# A minibinder against anthranilate phosphoribosyltransferase

A helical phenylalanine stands at the centre of this site on anthranilate phosphoribosyltransferase from Fastidiosibacteraceae, an enzyme of tryptophan biosynthesis. Prolines and small hydrophobic residues lie beside it, with arginines and lysines around the rim. Every structure and binding outcome here comes from computation, and none from a laboratory measurement.

Target sequence: MEIESLVNQLLSDETSEDQQYQIIQQIDAELYEEQTLFELARTFLNYSIRVENPFAETVDIVGTGGDGCRTLNYSTLSALMVHELGAKVAKHGNRSATSKCGSFDFLQKLNVEIPDNPEAALNLLKEQGMVFLFAPFFHPIFAKVVNVRQRFAKEGKRTFFNVLGPLLNPMQVKRIVAGVYDERLLKPYLYALKNLGVTHAYIVYGDGMDEFSVCGANKVIKLEHDEVTEFSLHPEQLGFVRGRLDYLEAGDLYQNLAESKSLLNNEMLGAKQDTLILNAAAAMHVASGFVDTLSVQVKVIKDALSQGKFAHLIP

Starting binder, 67 residues: MFNFSDDELSKEETEFGDKMFEKVIMILHGKNLTEEEKEELREELRNLTEEEREILYKFVKALEKIF

Modelled complex:
């Protein structure tokens, strides 16, 4: 089976929806093989509208989604926080289907500019140090699979599309925090990110969450150039009290904005803030090129919170 | 003519959404278009009915869900 050939066939105008369905099933049967995610990502990136990014220190914070959890948008909040602390951020994303509030909807309420072309995206990154990349503007080829994907969704079936997004940043960032909803994705994701040229990564399965969790042990792969470290991270090792997943449940867009403001003002202690601190610390650690330890980065985030550094991020 | 629902696009709705989104992409990324040609495309998009705009919006949401 040649993944690139199957994708080219999948996207052909001559391929029927029934044939597309069968092609997707073929690819999914090999999804957890070492090379499949890389071959998929490489092929879809060749169809994308790419942005040349001269800044190797640019970081993305992103998850696969699909973990079934209705939590705050920790990846978006983490991106804003680490940018406030000096990181260069290019966050690739969408309006998440797994929460009441997608990152794009959240960003619109914050009046964050969303560029619609490569030149505008690069200029925002240069001028502001942060850019949010709305995936449909850079991946129009996915129009070819809208109806067949709906068919799988109606059947309650996940496909490789559910795990591909974090690998498709059109700026090809070299530093990334990547959350996966299934631990079987950890090693295929490592292979994909390494072969896509990523130099610094945390790849995390957060005990059912596609982000770092304070509710259980996190399975983590750390990539630093050629060095790979696999470990379990327990919240208690970083001084966090073990939380429960139901403590992390989020509301609608306006409730999420209000809670996020309270969290960033250091006015809402508990599992939600601890989750935000942990994910922001991991993001800062990757963004810095793994300066110091994760524990030190947790302290950096806690100190910044106590100093009011993030209070203006949500007006 | 169009089957509009919150969670499903008909084939006809997808074809319409794709055509309109292609115009969005031409405006955004078209190297061979003048600004006047891009403005003509913008005017076509502005003249969509409310129902047609909802189909385009639903199509973009469907693209988002792939990611």
């Amino acid at each position: 089976m040649e993944i690139e050939s199957l994708v080219n066939q999948l996207l052909s105008d001559e391929t029927s929806e029934d044939q597309q369905y069968q092609i997707i099933q073929q690819i999914d049967a090999e999804l957890y093989e070492e090379q499949t995610l890389f071959e998929l990502a490489r092929t879809f990136l060749n169809y994308s509208i790419r942005v040349e990014n001269p800044f190797a220190e640019t970081v993305d914070i992103v998850g696969t989604g699909g973990d079934g959890c209705r939590t705050l948008n920790y990846s978006t909040l983490s991106a804003l926080m680490v940018h406030e602390l000096g990181a260069k951020v290019a966050k690739h994303g969408n309006r998440s289907a797994t929460s009441k509030c997608g990152s794009f909807d959240f960003l619109q309420k914050l009046n964050v500019e969303i560029p619609d072309n490569p030149e505008a995206a690069l200029n925002l990154l240069k001028e502001q140090g942060m850019v949010f990349l709305f995936a449909p503007f850079f991946h129009p080829i996915f129009a070819k699979v809208v109806n067949v994907r709906q068919r799988f969704a109606k059947e309650g079936k996940r496909t490789f599309f559910n795990v591909l997004g974090p690998l498709l940043n059109p700026m090809q960032v070299k530093r990334i925090v990547a959350g996966v909803y299934d631990e079987r994705l950890l090693k295929p994701y490592l292979y994909a990110l390494k072969n896509l040229g990523v130099t610094h990564a945390y790849i995390v399965y957060g005990d059912g969450m596609d982000e770092f969790s304070v509710c259980g042990a996190n399975k983590v792969i750390k990539l630093e150039h050629d060095e790979v470290t696999e470990f379990s991270l327990h919240p208690e090792q970083l001084g966090f009290v073990r939380g429960r997943l139901d403590y992390l449940e989020a509301g609608d867009l306006y409730q999420n904005l209000a809670e996020s403001k309270s969290l960033l003002n250091n006015e809402m202690l508990g599992a939600k803030q601890d989750t935000l601190i942990l994910n922001a610390a991991a993001a800062m650690h990757v963004a810095s090129g793994f300066v110091d330890t994760l524990s030190v980065q947790v302290k950096v985030i806690k100190d910044a919170l106590s100093q009011g550094k993030f209070a203006h991020l949500i007006p | 003519m169009f089957n509009f629902s919150d969670d499903e696009l008909s084939k006809e709705e997808t074809e319409f959404g794709d055509k309109m989104f292609e115009k969005v992409i031409m405006i955004l990324h078209g190297k061979n278009l003048t600004e006047e040609e891009k403005e003509e495309l913008r005017e076509e998009l502005r003249n969509l009915t409310e129902e047609e705009r909802e189909i385009l919006y639903k199509f973009v949401k469907a693209l988002e869900k792939i990611f």

The central phenylalanine is target F142, which the starting binder covers with L63 and I66 of helix 3 and the terminal F67. Helix 1 of the binder runs past target N147, P140 and F137. Each round makes one or two replacements in the template, the best design so far, and is judged against it.

## The N-terminal loop and helix 1

Round 1 makes E8Q/F21R. For binding to the target, the pair is predicted to be strongly detrimental. In the template, binder E8 forms a salt bridge with target K154 from the N-terminal loop, and F21 of helix 1 rests against target P136. The variant has no reliable placement, so its contacts are unknown. Glutamine gives up the negative charge, while arginine brings a positive one to a nonpolar spot near target K144. Either could be responsible, and neither is kept.

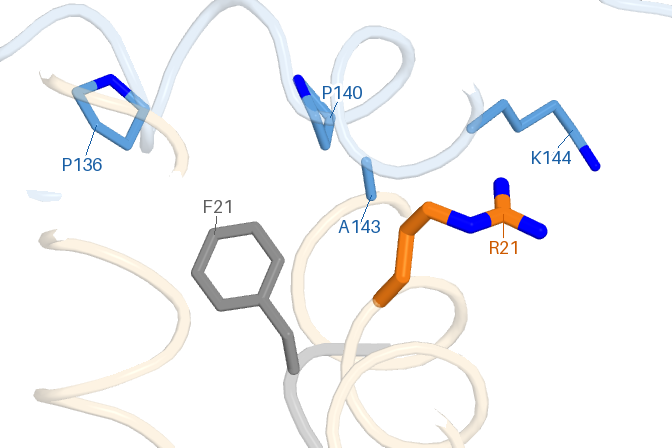
F21R near target P136, P140, A143 and K144, with the old side chain gray, the new one orange and target residues blue. The close-ups each come from a single predicted structure, whose polar contacts are dashed; the text counts only contacts that most of the models share.

## Helix 3 and the surface around target F142

Round 2 makes E64A. Owing to this replacement, the modelled complex strengthens. Binder E64 lies against target R95, F134 and P136 and pairs its charge with R95. Alanine keeps only the F134 and P136 contacts, and the backbone of binder L9 also loses its hydrogen bond to target N147. These losses do not explain the gain. Perhaps an exposed salt bridge is worth little in this setting, while alanine supports the helix and still meets the nonpolar surface. E64A enters the template.

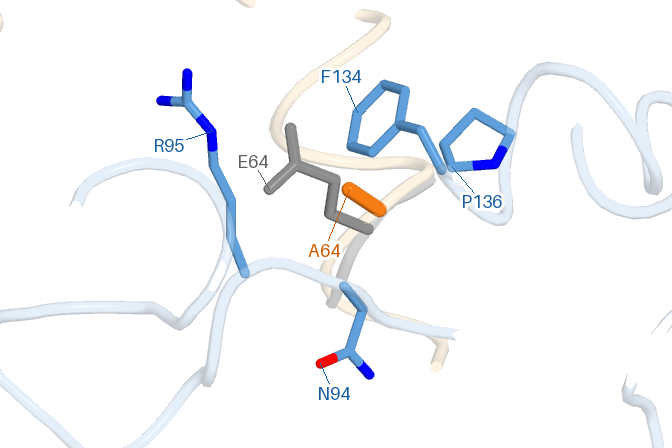
E64A beside target N94, R95, F134 and P136.

Round 3 makes F59V. Applied to this binder, it is predicted to be highly detrimental to binding. The ring of F59, on helix 3, covers target A143 and V146, and with valine there the binder finds no dependable pose. Valine is still hydrophobic, but it is shorter and branches close to the backbone. The likely lesson is that these small target side chains need a partner with enough reach and area to cover them. F59 stays.

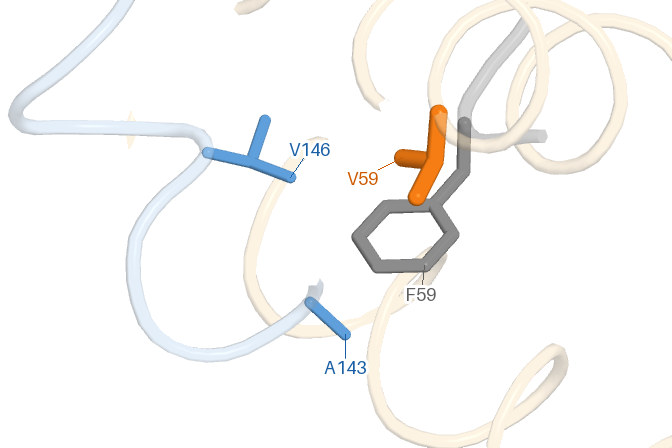
F59V opposite target A143 and V146.

Round 4 makes F59Y/L63F, which leaves a much weaker binder in the prediction. Template F59 sits on target A143 and V146, while L63, one turn along, meets P136, F142 and V146. The variant cannot be positioned with confidence. Tyrosine adds a hydroxyl to a nonpolar contact, and phenylalanine adds bulk right next to it. An unsatisfied polar group and crowding are both plausible, but the round cannot separate them. The template is unchanged.

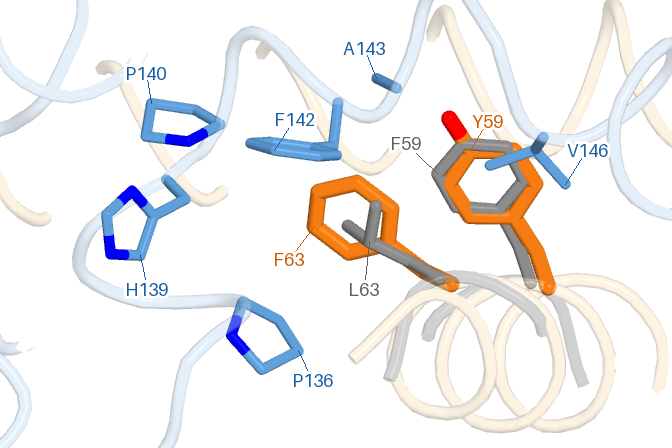
F59Y/L63F with target P136, H139, P140, F142, A143 and V146.

Round 5 makes I66K. For binding to the target, the computed effect is severely detrimental. Binder I66, at the end of helix 3, nestles among target F142, V146, R149 and F161. No trustworthy complex emerges with lysine. A charge here would probably have to shed water in a largely hydrophobic recess and sit beside the positive R149 as well. The replacement is dropped.

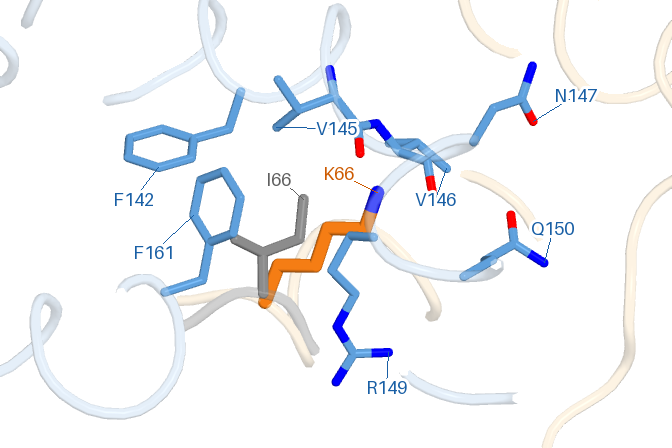
I66K, overlaid on the earlier design's pose, among target F142, V145, V146, R149 and F161.

Round 6 makes A64H, and the predicted complex weakens. Histidine retains alanine's contacts with target F134 and P136 and reaches F104 too. Elsewhere, binder K11 gains a salt bridge with target E17, L63 meets A143 and F67 meets H92. However, binder I66 leaves target V146, and the K65 backbone loses its hydrogen bond to R149. The ring may nudge the end of helix 3 out of place, a cost that the added contacts do not repay. A64 stays.

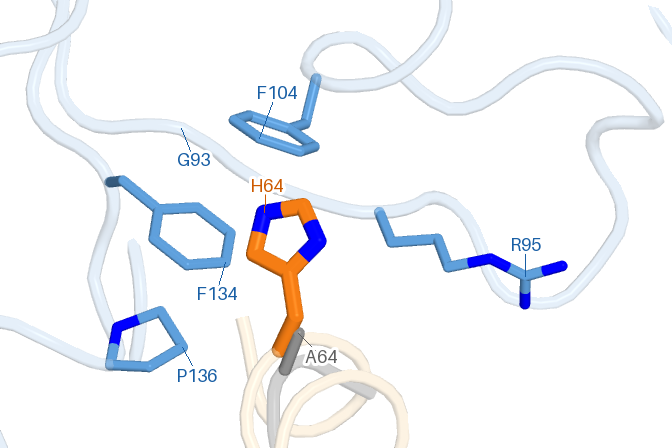
A64H near target G93, R95, F104, F134 and P136.

Round 7 makes L63I. In this binder, it is predicted to be beneficial for binding. Isoleucine keeps leucine's contacts with target P136 and F142 and trades V146 for A143. The neighbours adjust: binder F21 now reaches target A143, V60 reaches P136 and A62 reaches V146. Since the two side chains are the same size, the gain probably comes from shape, with the earlier branch letting both helices settle against the target. The I66 contact with V146 and the K65 bond to R149 disappear as in round 6, so losing them does not by itself make a design worse. L63I is carried forward.

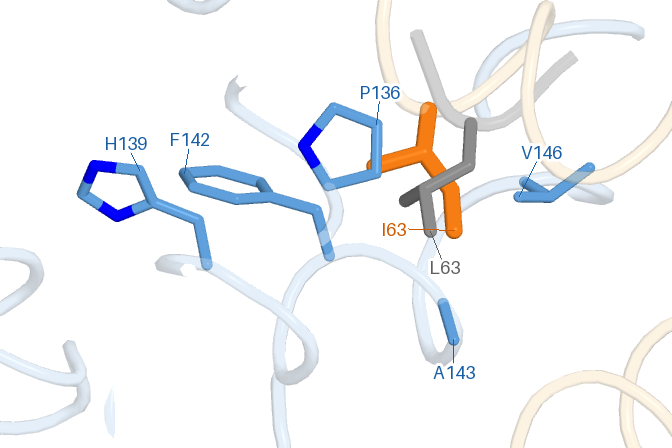
L63I against target P136, H139, F142, A143 and V146.

Round 8 makes D18K/I66F, which leaves a stronger predicted binder. On helix 1, D18 only grazes target A143, and the new lysine lies near target K144, a meeting of positive charges with no obvious benefit. F66 keeps isoleucine's contacts with target F142, R149 and F161 and extends to V145 and V146. The binder's backbone hydrogen bonds shift, with K65 regaining R149 while A62 loses R149 and L9 loses Q150. Fuller occupation of the recess is an appealing explanation, but neither replacement is tested alone. Both enter the template.

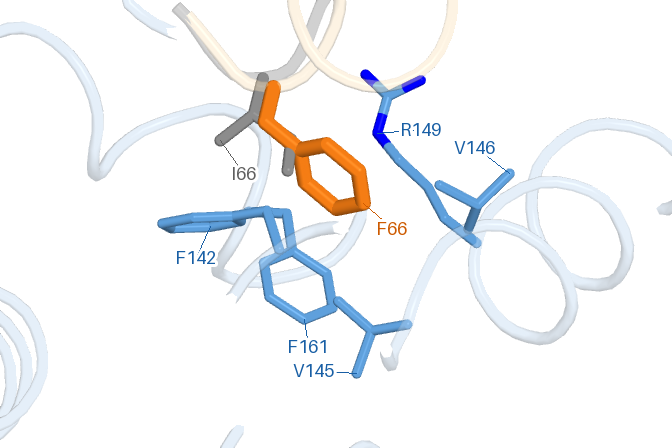
I66F among target F142, V145, V146, R149 and F161.

## The C-terminal turns, between target R95 and R149

Round 9 makes A64E, restoring the starting residue. For binding to the target, it is predicted to be neutral. Glutamate keeps the contacts with target F134 and P136, leans on N94, and adds hydrogen bonds to N94 and the backbone of R95. The original salt bridge does not return. Binder K65 now lies against target R149 without its backbone bond. Alanine's advantage in round 2 thus seems to depend on the surrounding residues, which now include I63 and F66. The template retains A64.

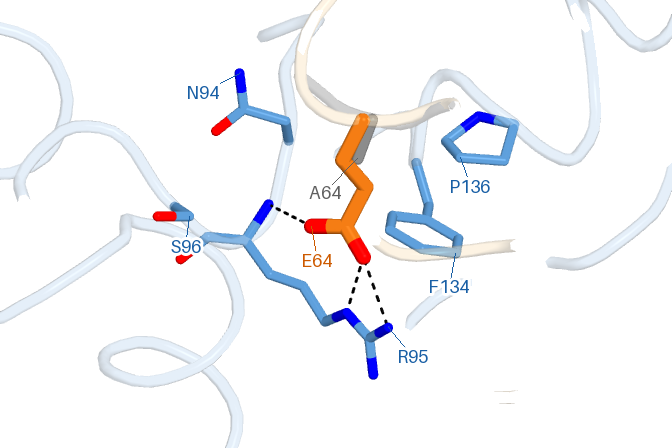
A64E beside target N94, R95, S96, F134 and P136.

Round 10 makes A62E, and the modelled complex holds about as well as before. Like alanine, glutamate touches target V146, and it adds a salt bridge with R149 and a hydrogen bond with Q150. Meanwhile, binder T14 loses its hydrogen bond to target N147, and K18 is no longer close to K144. Binder K65 swaps its backbone bond to R149 for a contact that brings their positive charges together. The gains and losses may cancel, or polar pairs at the rim may simply add little. A62 stays.

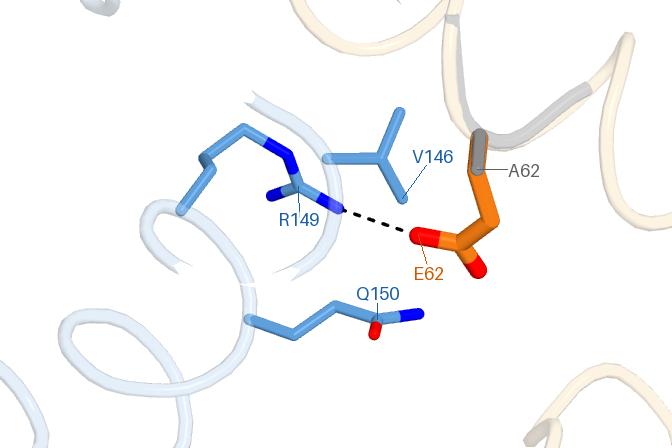
A62E facing target V146, R149 and Q150.

Round 11 makes F59G/F67Y. Applied to this binder, the pair is expected to be very detrimental to binding. Template F59 covers target A143 and V146, and F67 sits in a pocket lined by target H92, A135, H139, F142, G165 and L168. The variant's position is too uncertain to yield contacts. Glycine removes the ring and tends to loosen a helix, so by analogy with F59V it could account for the whole loss. A hydroxyl might also suit the pocket poorly, but F67Y cannot be judged separately. Both are discarded.

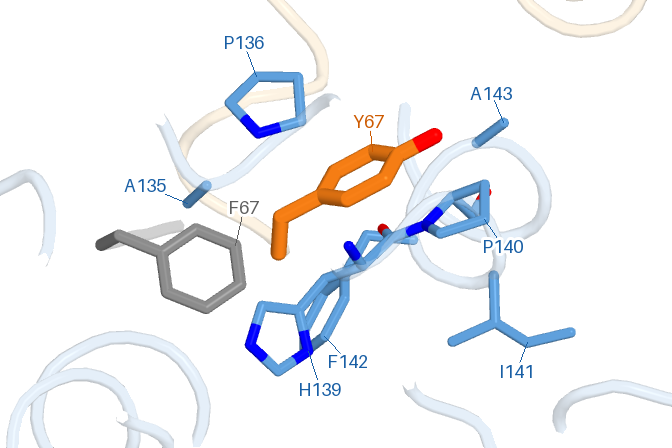
F67Y, overlaid on the earlier design's pose, with target A135, P136, H139, P140, F142 and A143.

## Along helix 3 and the N-terminal segment

Round 12 makes Y57D, which leaves an about equally good binder in the prediction. Although position 57 is on helix 3, neither tyrosine nor aspartate keeps a lasting contact with the target. That probably explains why so large a change in size and charge passes unnoticed. The template keeps Y57.

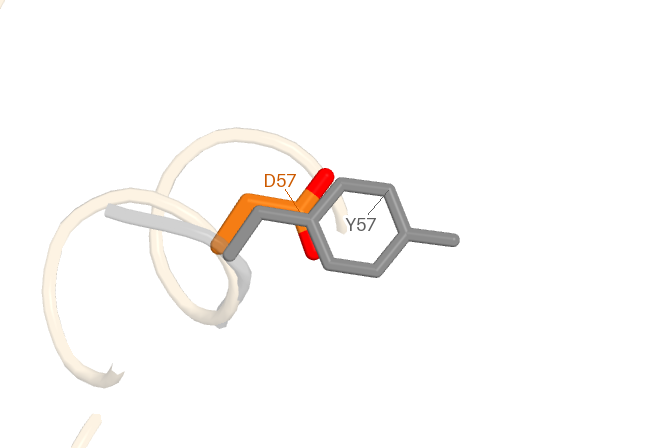
Y57D, with no target residue near enough to show.

Round 13 makes F4Y. For binding to the target, the computed effect is neutral. Binder F4, in the N-terminal loop, leans on target K154, whereas tyrosine has no consistent partner. Binder K18 also ceases to sit near target K144. The loop's contact with K154 through this ring appears to contribute little. F4 is retained.

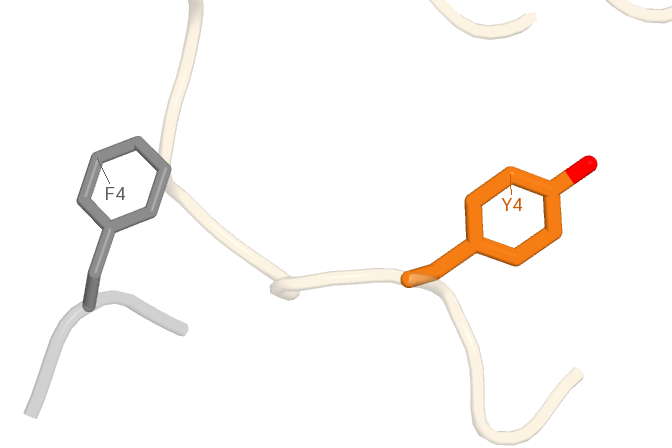
F4Y, with the old binder overlaid on the new pose and no target residue in range.

Round 14 makes V60I, and the predicted complex stays about as stable as before. Both side chains reach from helix 3 to target F134 and P136. The position seems to have room for an extra carbon, but that carbon finds no new partner. V60 stays.

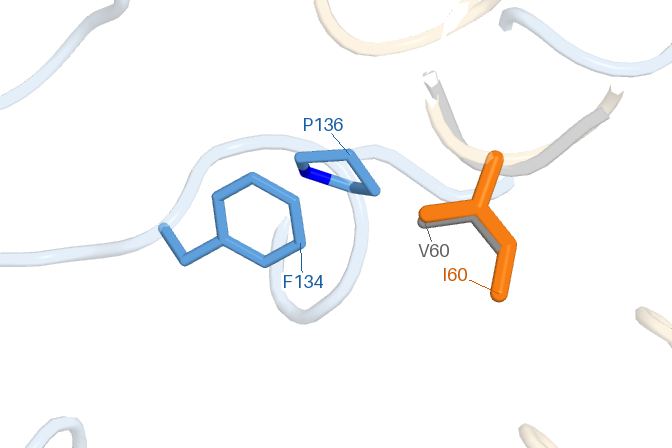
V60I against target F134 and P136.

Round 15 makes T14V/F66I. In this binder, the pair is predicted to be neutral for binding. T14 of helix 1 touches and hydrogen bonds to target N147, while valine, lacking the hydroxyl, only brushes V146, N147 and Q150. Isoleucine at 66 keeps target F142, R149 and F161 but gives up V145 and V146. The backbone hydrogen bonds revert, with binder L9 regaining Q150, A62 regaining R149 and K65 losing R149. Neither the threonine's bond nor the ring at 66 looks indispensable, although one replacement could be masking the other. This is further reason not to credit round 8 to I66F alone. The template is unchanged.

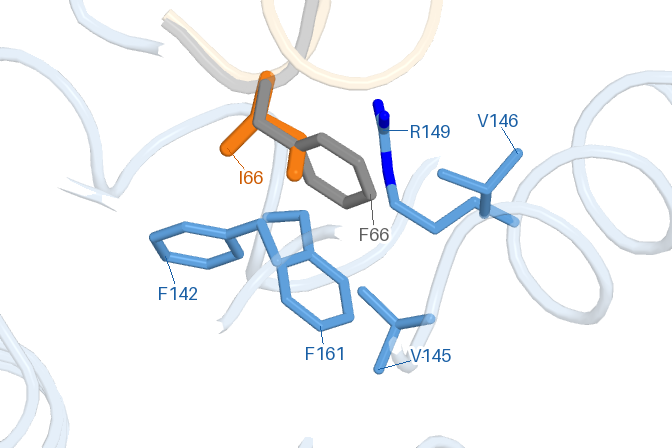
F66I among target F142, V145, V146, R149 and F161.

Round 16 makes K65Q, which leaves a binder of much the same predicted strength. Lysine and glutamine both hydrogen bond to target R149 through their backbone, so the side chain probably matters little. Removing a positive charge near the target's arginines brings no evident gain, and K65 stays.

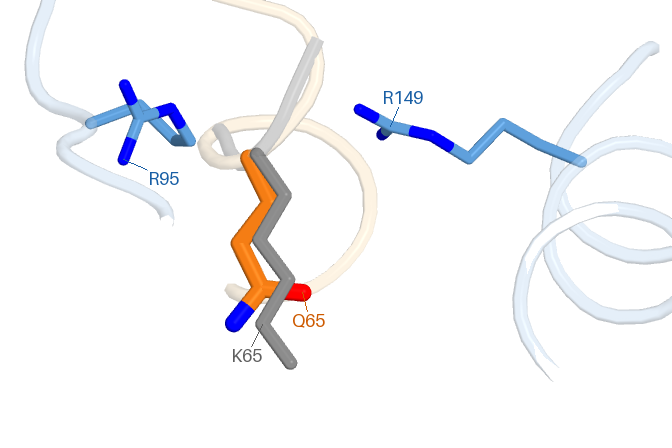
K65Q with target R95 and R149.

## What the target wants from a binder

The best design is the template from round 8, carrying D18K/L63I/E64A/I66F. Its predicted binding is far better than that of the starting binder, and its interface is modelled with confidence.

Final binder: MFNFSDDELSKEETEFGKKMFEKVIMILHGKNLTEEEKEELREELRNLTEEEREILYKFVKAIAKFF

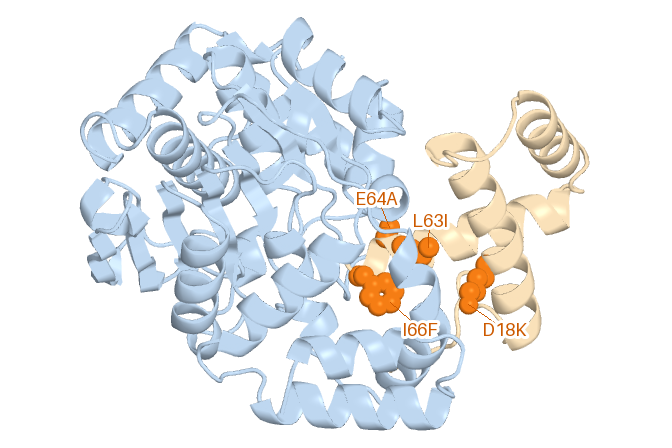
The whole final complex, with the target pale blue, the binder pale orange and the side chains that differ from the start as orange spheres.

The predictions favor a closely fitted hydrophobic face on the binder's C-terminal helix. Position 59 wants a large nonpolar side chain over target A143 and V146, and phenylalanine is the only residue tried that holds up. Position 63 prefers isoleucine to leucine beside target P136 and A143. Position 66 wants a hydrophobe, phenylalanine or isoleucine, against target F142 and F161. Binder F67 fills the neighbouring pocket, and F21, I25, L28 and H29 extend the interface along helix 1, though none of these is tested alone.

Around this core the predictions are more permissive. Position 60 takes valine or isoleucine, and position 64 does well with alanine, matched by glutamate only in the later template. The replacements tried at 4, 57, 62 and 65 make little difference, even when they add a salt bridge.

The predictions argue against shrinking F59, placing lysine at 66 or placing histidine at 64. They also disfavor E8Q/F21R, F59Y/L63F and F59G/F67Y as pairs. Overall, they favor matching the shape of the nonpolar surface around target F142 over adding polar bonds at its rim.